The binder covers a surface of the Leptospira nitrogen regulatory protein P-II where helices, a strand and loops meet. The site offers neighboring acidic side chains, a hydrophobic patch of leucine and tyrosines, and a loop bearing a tryptophan.

The target's sequence is: MIMKLEKAKLITIIADEALQDRLVAELKSANVKGYTISEAKGEGINHSHLSSWEGKNIRLESLVSEGKALKIFQIISEKYLEKYPMVIFMNDVDVIRKERFN

The starting design is a minibinder of 89 residues: SEPILRALRAALDELEELAAEGDMLRQVLLPVYKNPNDEEPSARVKVFYAGPSPEEATLKAIVFYKDGRREEAQAKTREEAVEKVAALL

All structures and outcomes described here are computed from a structural model, so they are plausible but untested by experiment.

At the start, binder L25 rests against target L19, R22, Y80 and Y84. The binder's strands present K46 to target D16 and E17, R70 to E17, F48 to E17 and A18, and R44 and F64 to the loop around W53. Each design is made from, and compared with, the best one so far, called the template.

## M24->I and R70->V

What happens when the binder takes M24->I in a loop and R70->V in its fourth strand? Predicted affinity is far lower, and the model cannot place the binder reliably. M24 only grazes target R22, whereas R70 forms a salt bridge with target E17 and lies against K56. Valine has neither the reach nor the charge for that bridge, a plausible cause, although the two substitutions are not separated.

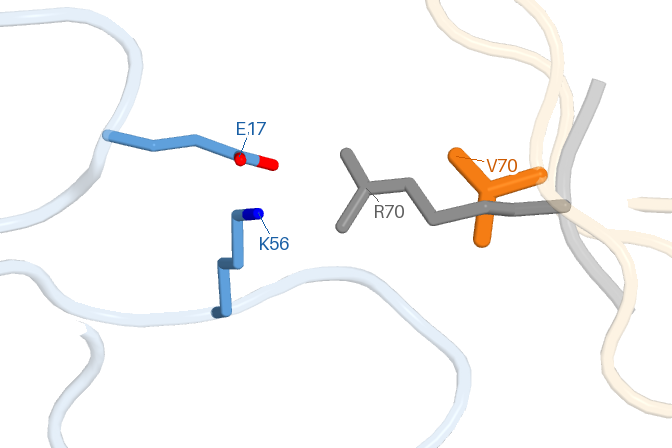
R70->V beside target E17 and K56, with the old side chain gray, the new one orange and target residues blue. Dashes in these pictures mark polar contacts in a single prediction; the discussion ignores those that don't recur across predictions.

## Q27->R and K66->E

How do two loop substitutions, Q27->R and K66->E, fare together? This design is expected to be a stronger binder. Where glutamine only skims target D16 and A18, arginine pairs with D16 and rests on A18. Binder E66 also meets target W53 more fully than lysine does, while F48 loses contact with target E17. Either substitution could supply the gain, and both enter the template.

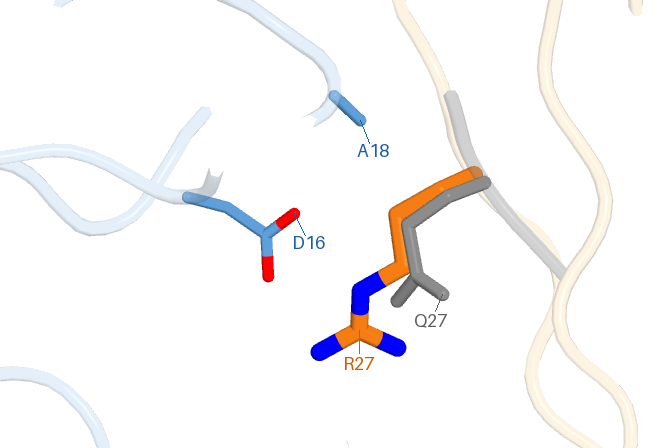
Q27->R with target D16 and A18.

## P54->D

Does the binder benefit from an acidic loop residue, through P54->D? The substitution is computed to be unfavorable. Proline has only a glancing contact with target R22, and aspartate turns this into a salt bridge, so the contacts alone do not explain the result. Losing proline's restraint on the backbone may cost more than the charge pair returns.

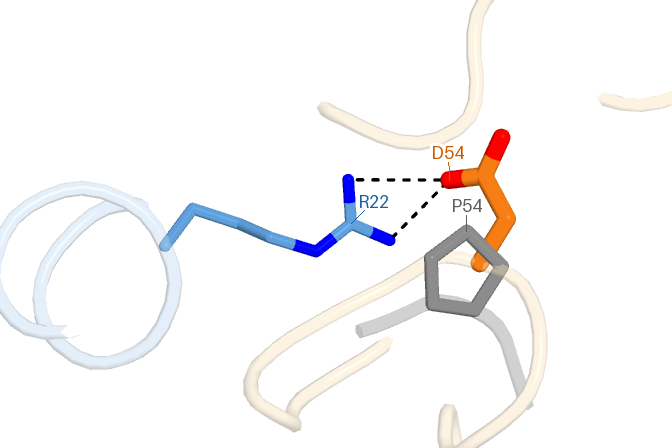
P54->D beside target R22.

## R44->F

Can the second strand take an aromatic ring, with R44->F? This is predicted to be very harmful. In the template, R44 lies against target W53; with phenylalanine, no dependable binding arrangement emerges. A ring might seem a natural partner for tryptophan, but arginine's flat, charged tip also stacks well on aromatic surfaces and may fit this one better.

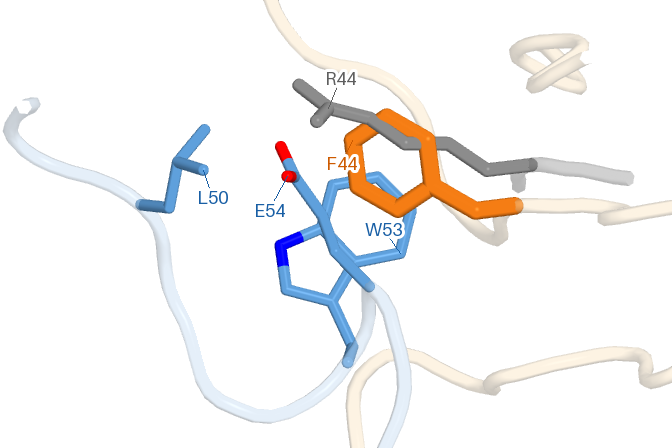
R44->F laid onto the template's pose, with target L50, W53 and E54.

## D23->F and R44->W

What about a larger ring, R44->W, together with D23->F in a loop? The design is expected to be a much weaker binder, and its placement is uncertain. Phenylalanine cannot keep the hydrogen bond from binder D23 to target Y84, and tryptophan replaces the arginine lying on target W53. Either loss, or both, could be responsible.

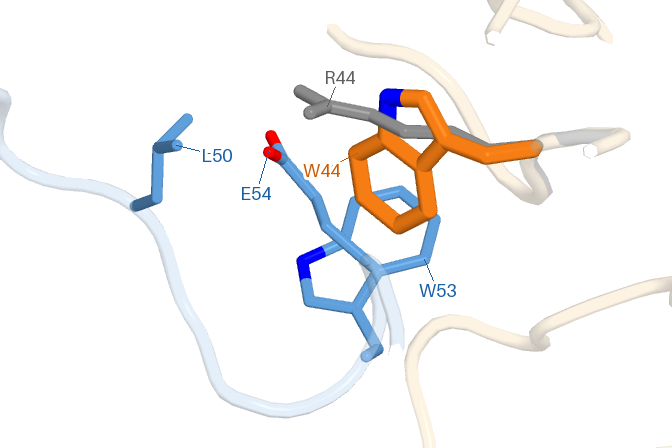
R44->W overlaid on the template's pose, near target L50, W53 and E54.

## P52->R

Is a long, positive side chain useful in the loop, as in P52->R? Predicted affinity is much lower. Binder P52 only brushes target D21, R22 and A25, and the variant has no trustworthy pose. Such light contacts do not account for the drop. Proline may shape the loop, or the new arginine may be repelled by target R22.

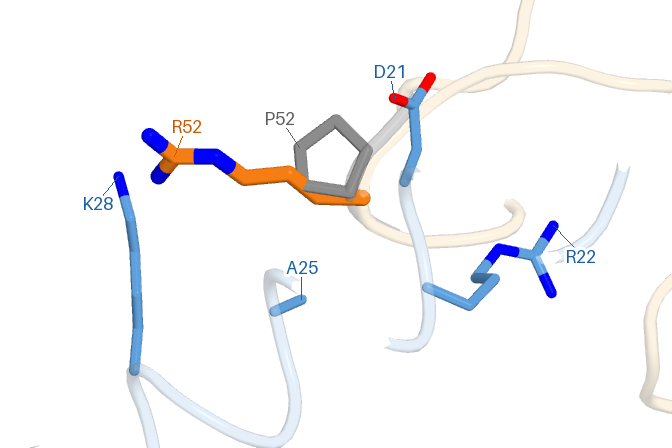
P52->R near target D21, R22, A25 and K28.

## K46->A and Y49->A

What follows from trimming the second strand with K46->A and Y49->A? The pair is predicted to be harmful. A46 loses the lysine's salt bridges to target D16 and E17, while position 49 stays in faint contact with target A18. The binder shifts, separating its D23 and R26 from target Y84 and its L25 from Y80. The missing charge is the likelier cause, though tyrosine's removal may contribute.

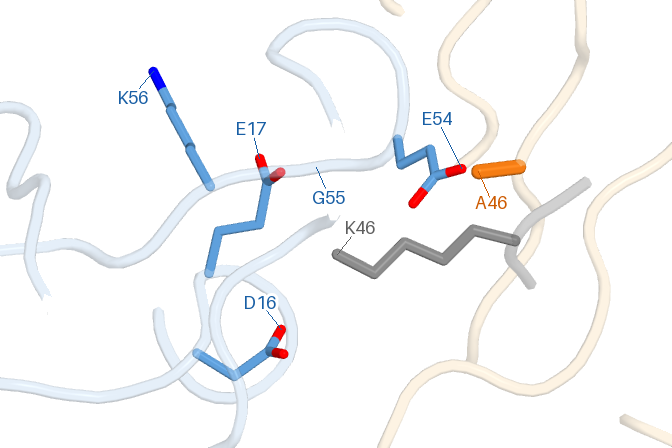
K46->A with target D16, E17, E54, G55 and K56.

## P52->Y and S53->D

How does the loop respond to the adjacent substitutions P52->Y and S53->D? Together they are computed to be highly unfavorable, leaving the binder without a reliable position. Both original residues lightly touch the target helix around R22. This design again removes P52, which fits a role for proline in loop shape, but the new aspartate could also matter.

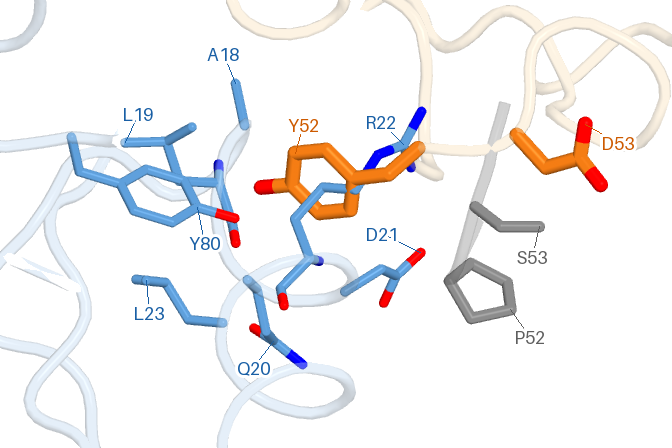
P52->Y and S53->D laid onto the template's pose, beside target A18 through L23 and Y80.

## R27->P

What does a rigid loop residue do, with R27->P? Predicted affinity is higher, and P27 joins the template. Proline gives up the salt bridge to target D16 but stays against A18, and neighboring binder R26 gains a hydrogen bond to the backbone of target K83. Proline may hold the loop in a shape worth more than the lost charge pair.

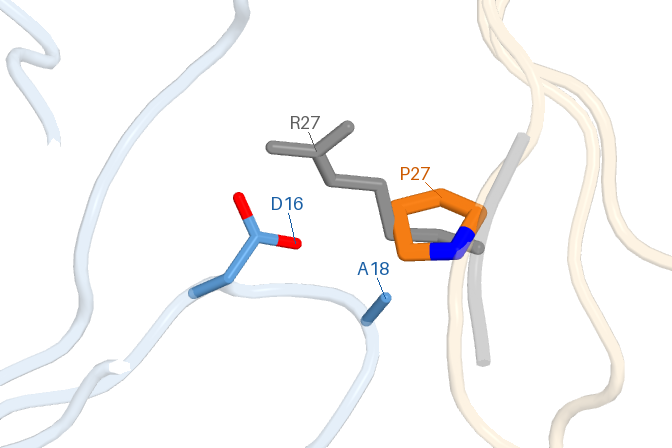
R27->P with target D16 and A18.

## R44->F alongside P27

With P27 in place, how does R44->F fare in the second strand? It is again computed to be very unfavorable. Arginine still rests on target W53 in the template, and the model finds no convincing placement with phenylalanine. The preference for arginine thus holds with either residue at binder position 27.

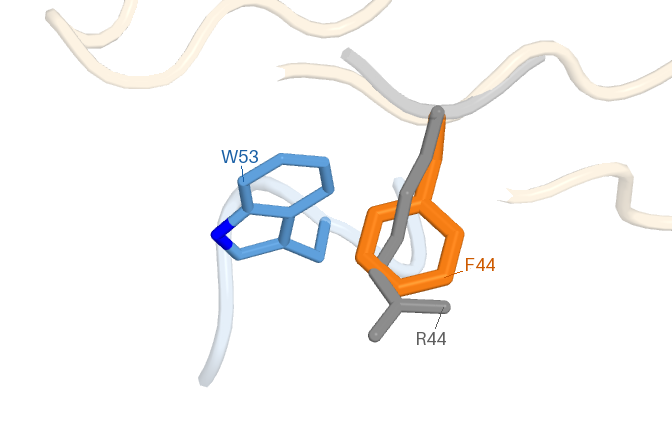
R44->F superposed on the template's pose, beside target W53.

## F64->Y

Does adding a hydroxyl in the third strand, F64->Y, make a difference? Predicted affinity is about the same, so the template keeps F64. Phenylalanine lies across target W53, E54 and G55. Tyrosine retains the G55 contact and hydrogen bonds to target E17, against which binder K46 now also settles. The polar gain may simply offset the lost packing.

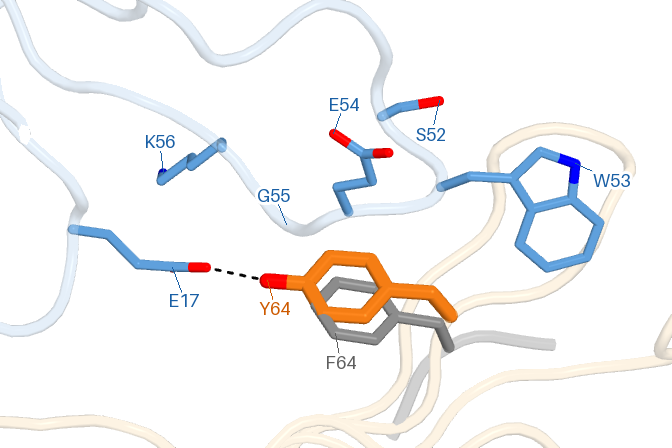
F64->Y with target E17 and the loop from S52 to K56.

## A43->V

What comes of a little more bulk in the second strand, through A43->V? It is predicted to be harmless but no improvement, and is not kept. Alanine scarcely reaches target W53, and valine makes no lasting contact with the target, suggesting that this side chain adds little to the interface.

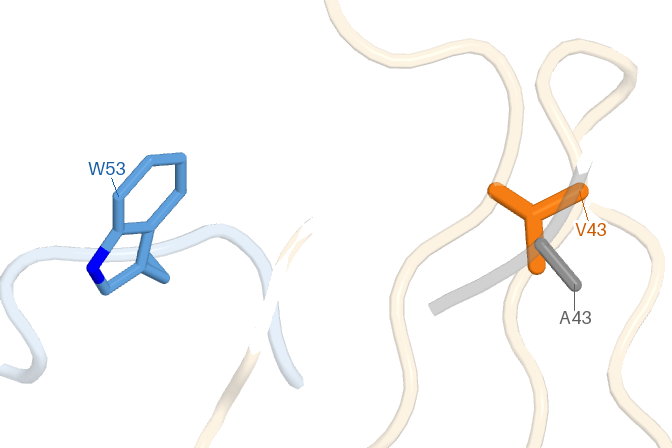
A43->V near target W53.

## R44->I

Would a branched aliphatic residue suit the second strand, as in R44->I? This design is expected to be a far weaker binder. The arginine on target W53 is gone, and the binder's position becomes uncertain. Since isoleucine fares as poorly as phenylalanine, hydrophobicity alone seems unable to replace arginine's charge and flexible reach.

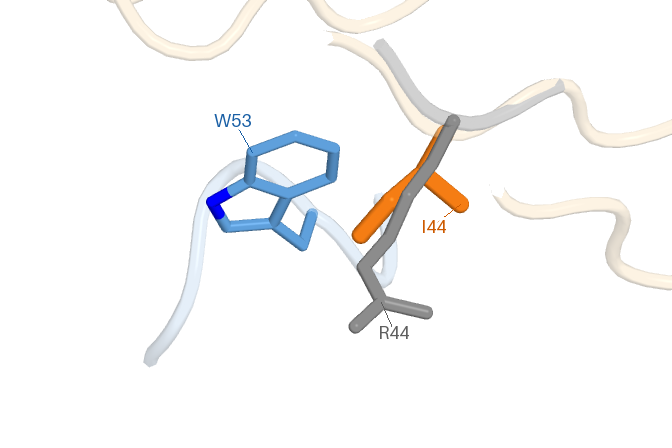
R44->I laid onto the template's pose, next to target W53.

## F48->L

Can one hydrophobic residue stand in for another on the same strand, with F48->L? Predicted affinity is far lower. Both side chains sit against target A18, so the contacts leave the loss unexplained. The broad, flat ring may cover the small alanine better, or support the binder's own fold.

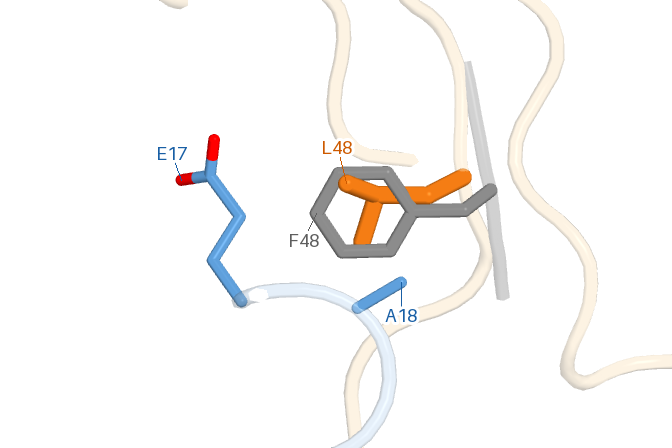
F48->L with target E17 and A18.

## K46->M

What if the second strand keeps a long side chain but drops a charge, through K46->M? The substitution is predicted to be severely harmful, with no reliable complex. Lysine forms salt bridges with target D16 and E17 and a hydrogen bond to the backbone of E54, none of which methionine can reproduce. This single substitution points to the charged amino group as the essential feature.

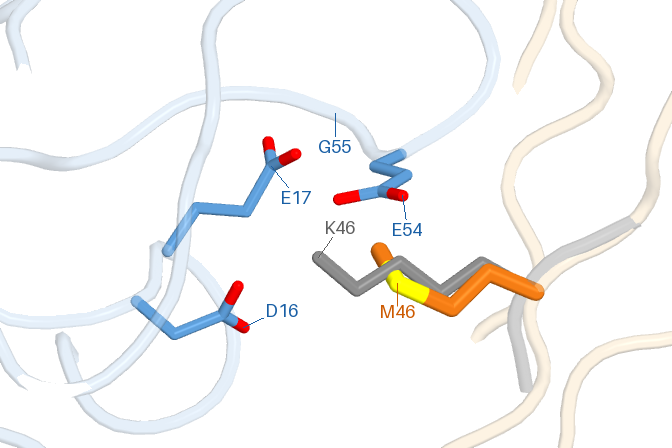
K46->M overlaid on the template's pose, with target D16, E17, E54 and G55.

## R44->L and G51->R

What is the effect of removing a strand arginine and adding one in a loop, with R44->L and G51->R? The combination is computed to be strongly unfavorable, and its binding pose is unresolved. In the template, R44 lies on target W53 and the backbone of G51 hydrogen bonds to target D21. The result matches the other replacements of R44, although losing glycine's backbone freedom could add to it.

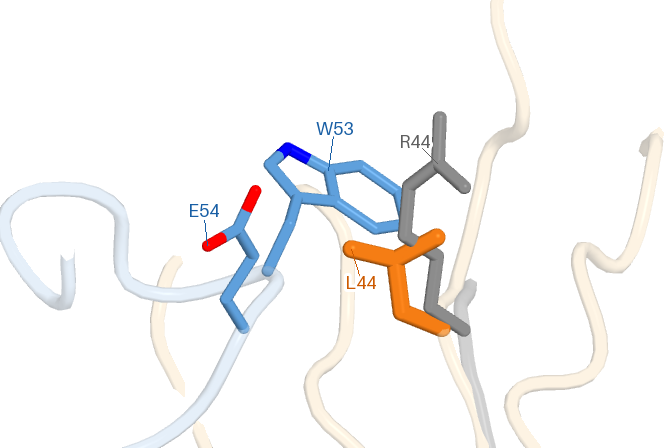
R44->L superposed on the template's pose, near target W53 and E54.

## F64->I

How does the third strand take a smaller, branched residue, F64->I? It is predicted to be helpful, and I64 enters the template. The ring's packing against target W53, E54 and G55 dwindles to a light touch on G55, while binder K46 gains packing against target E17. Isoleucine favors strands and may steady the sheet or leave the lysine more room, though that K46 contact also appears with tyrosine and cannot be the whole explanation.

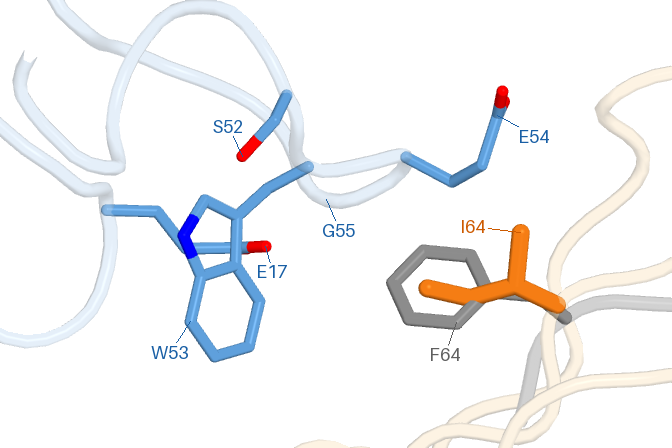
F64->I with target E17 and the loop from S52 to G55.

## G51->R and I62->T

What happens when G51->R in the loop accompanies I62->T in the third strand? The design is expected to be a much weaker binder. R51 keeps the backbone hydrogen bond to target D21, and binder P52 gains one to R22, but T62 loses a faint contact with target E17. Binder R70 also loses its salt bridge to E17, while L25 parts from target Y80 and P54 from R22. These scattered losses probably outweigh the gain, and neither substitution can be singled out.

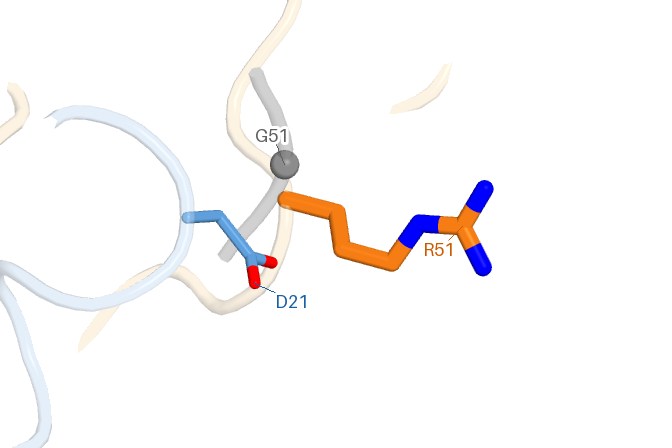
G51->R beside target D21.

## P54->D alongside P27 and I64

How does the loop substitution P54->D fare in a template carrying P27 and I64? Predicted affinity is essentially unchanged, and proline stays. Aspartate trades packing on target R22 for a salt bridge. Binder G51 gains a backbone hydrogen bond to R22, and L29 meets target E54. These additions may offset the cost seen earlier, showing how a substitution's effect can depend on its template.

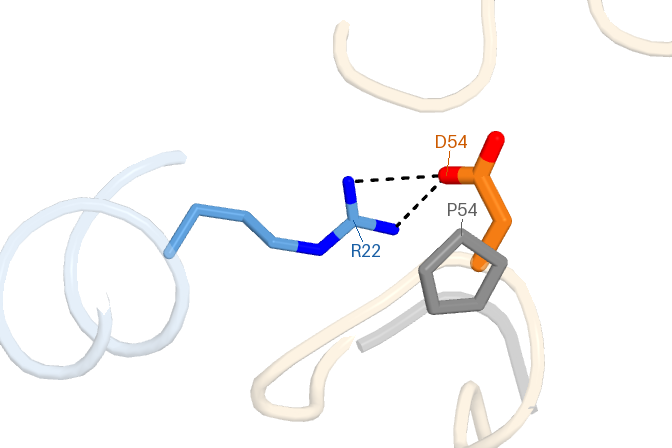
P54->D with target R22.

## What the target asks of a binder

The best design overall is the one produced by F64->I, with a predicted affinity far higher than the start's and a confidently modelled interface. Relative to the start it carries Q27->P, F64->I and K66->E, the last never tested alone.

Its sequence is: SEPILRALRAALDELEELAAEGDMLRPVLLPVYKNPNDEEPSARVKVFYAGPSPEEATLKAIVIYEDGRREEAQAKTREEAVEKVAALL

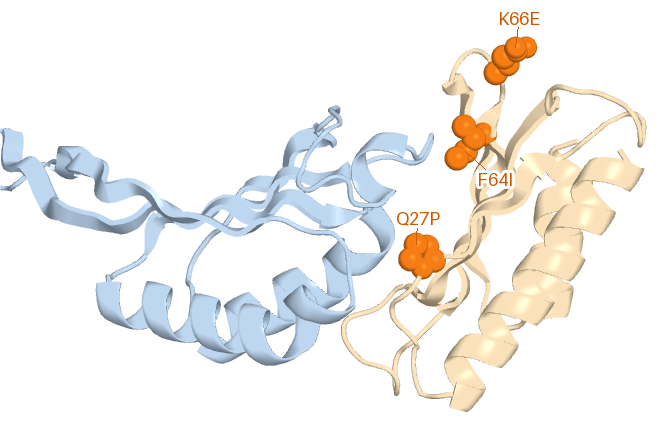
The final complex, with the target pale blue, the binder pale orange and side chains that differ from the start as orange spheres.

The predictions favor positive charge facing target D16 and E17, supplied by binder K46 and probably supported by R70. They favor phenylalanine over leucine at binder position 48, against target E17 and A18. They also favor arginine at position 44, although it has no steady target contact in the final complex and its role may be partly indirect. Binder L25, never varied, covers the target's leucine and tyrosine patch, with D23 and R26 beside target Y84.

Around these anchors, the model prefers residues that plausibly set the binder's shape: proline at 27, isoleucine at 64, and a loop that retains P52 and probably G51 and P54. It disfavors hydrophobic replacements for K46 or R44 and bulky replacements for P52. An added salt bridge or hydrogen bond does not by itself raise predicted affinity, particularly when it costs a proline or existing packing.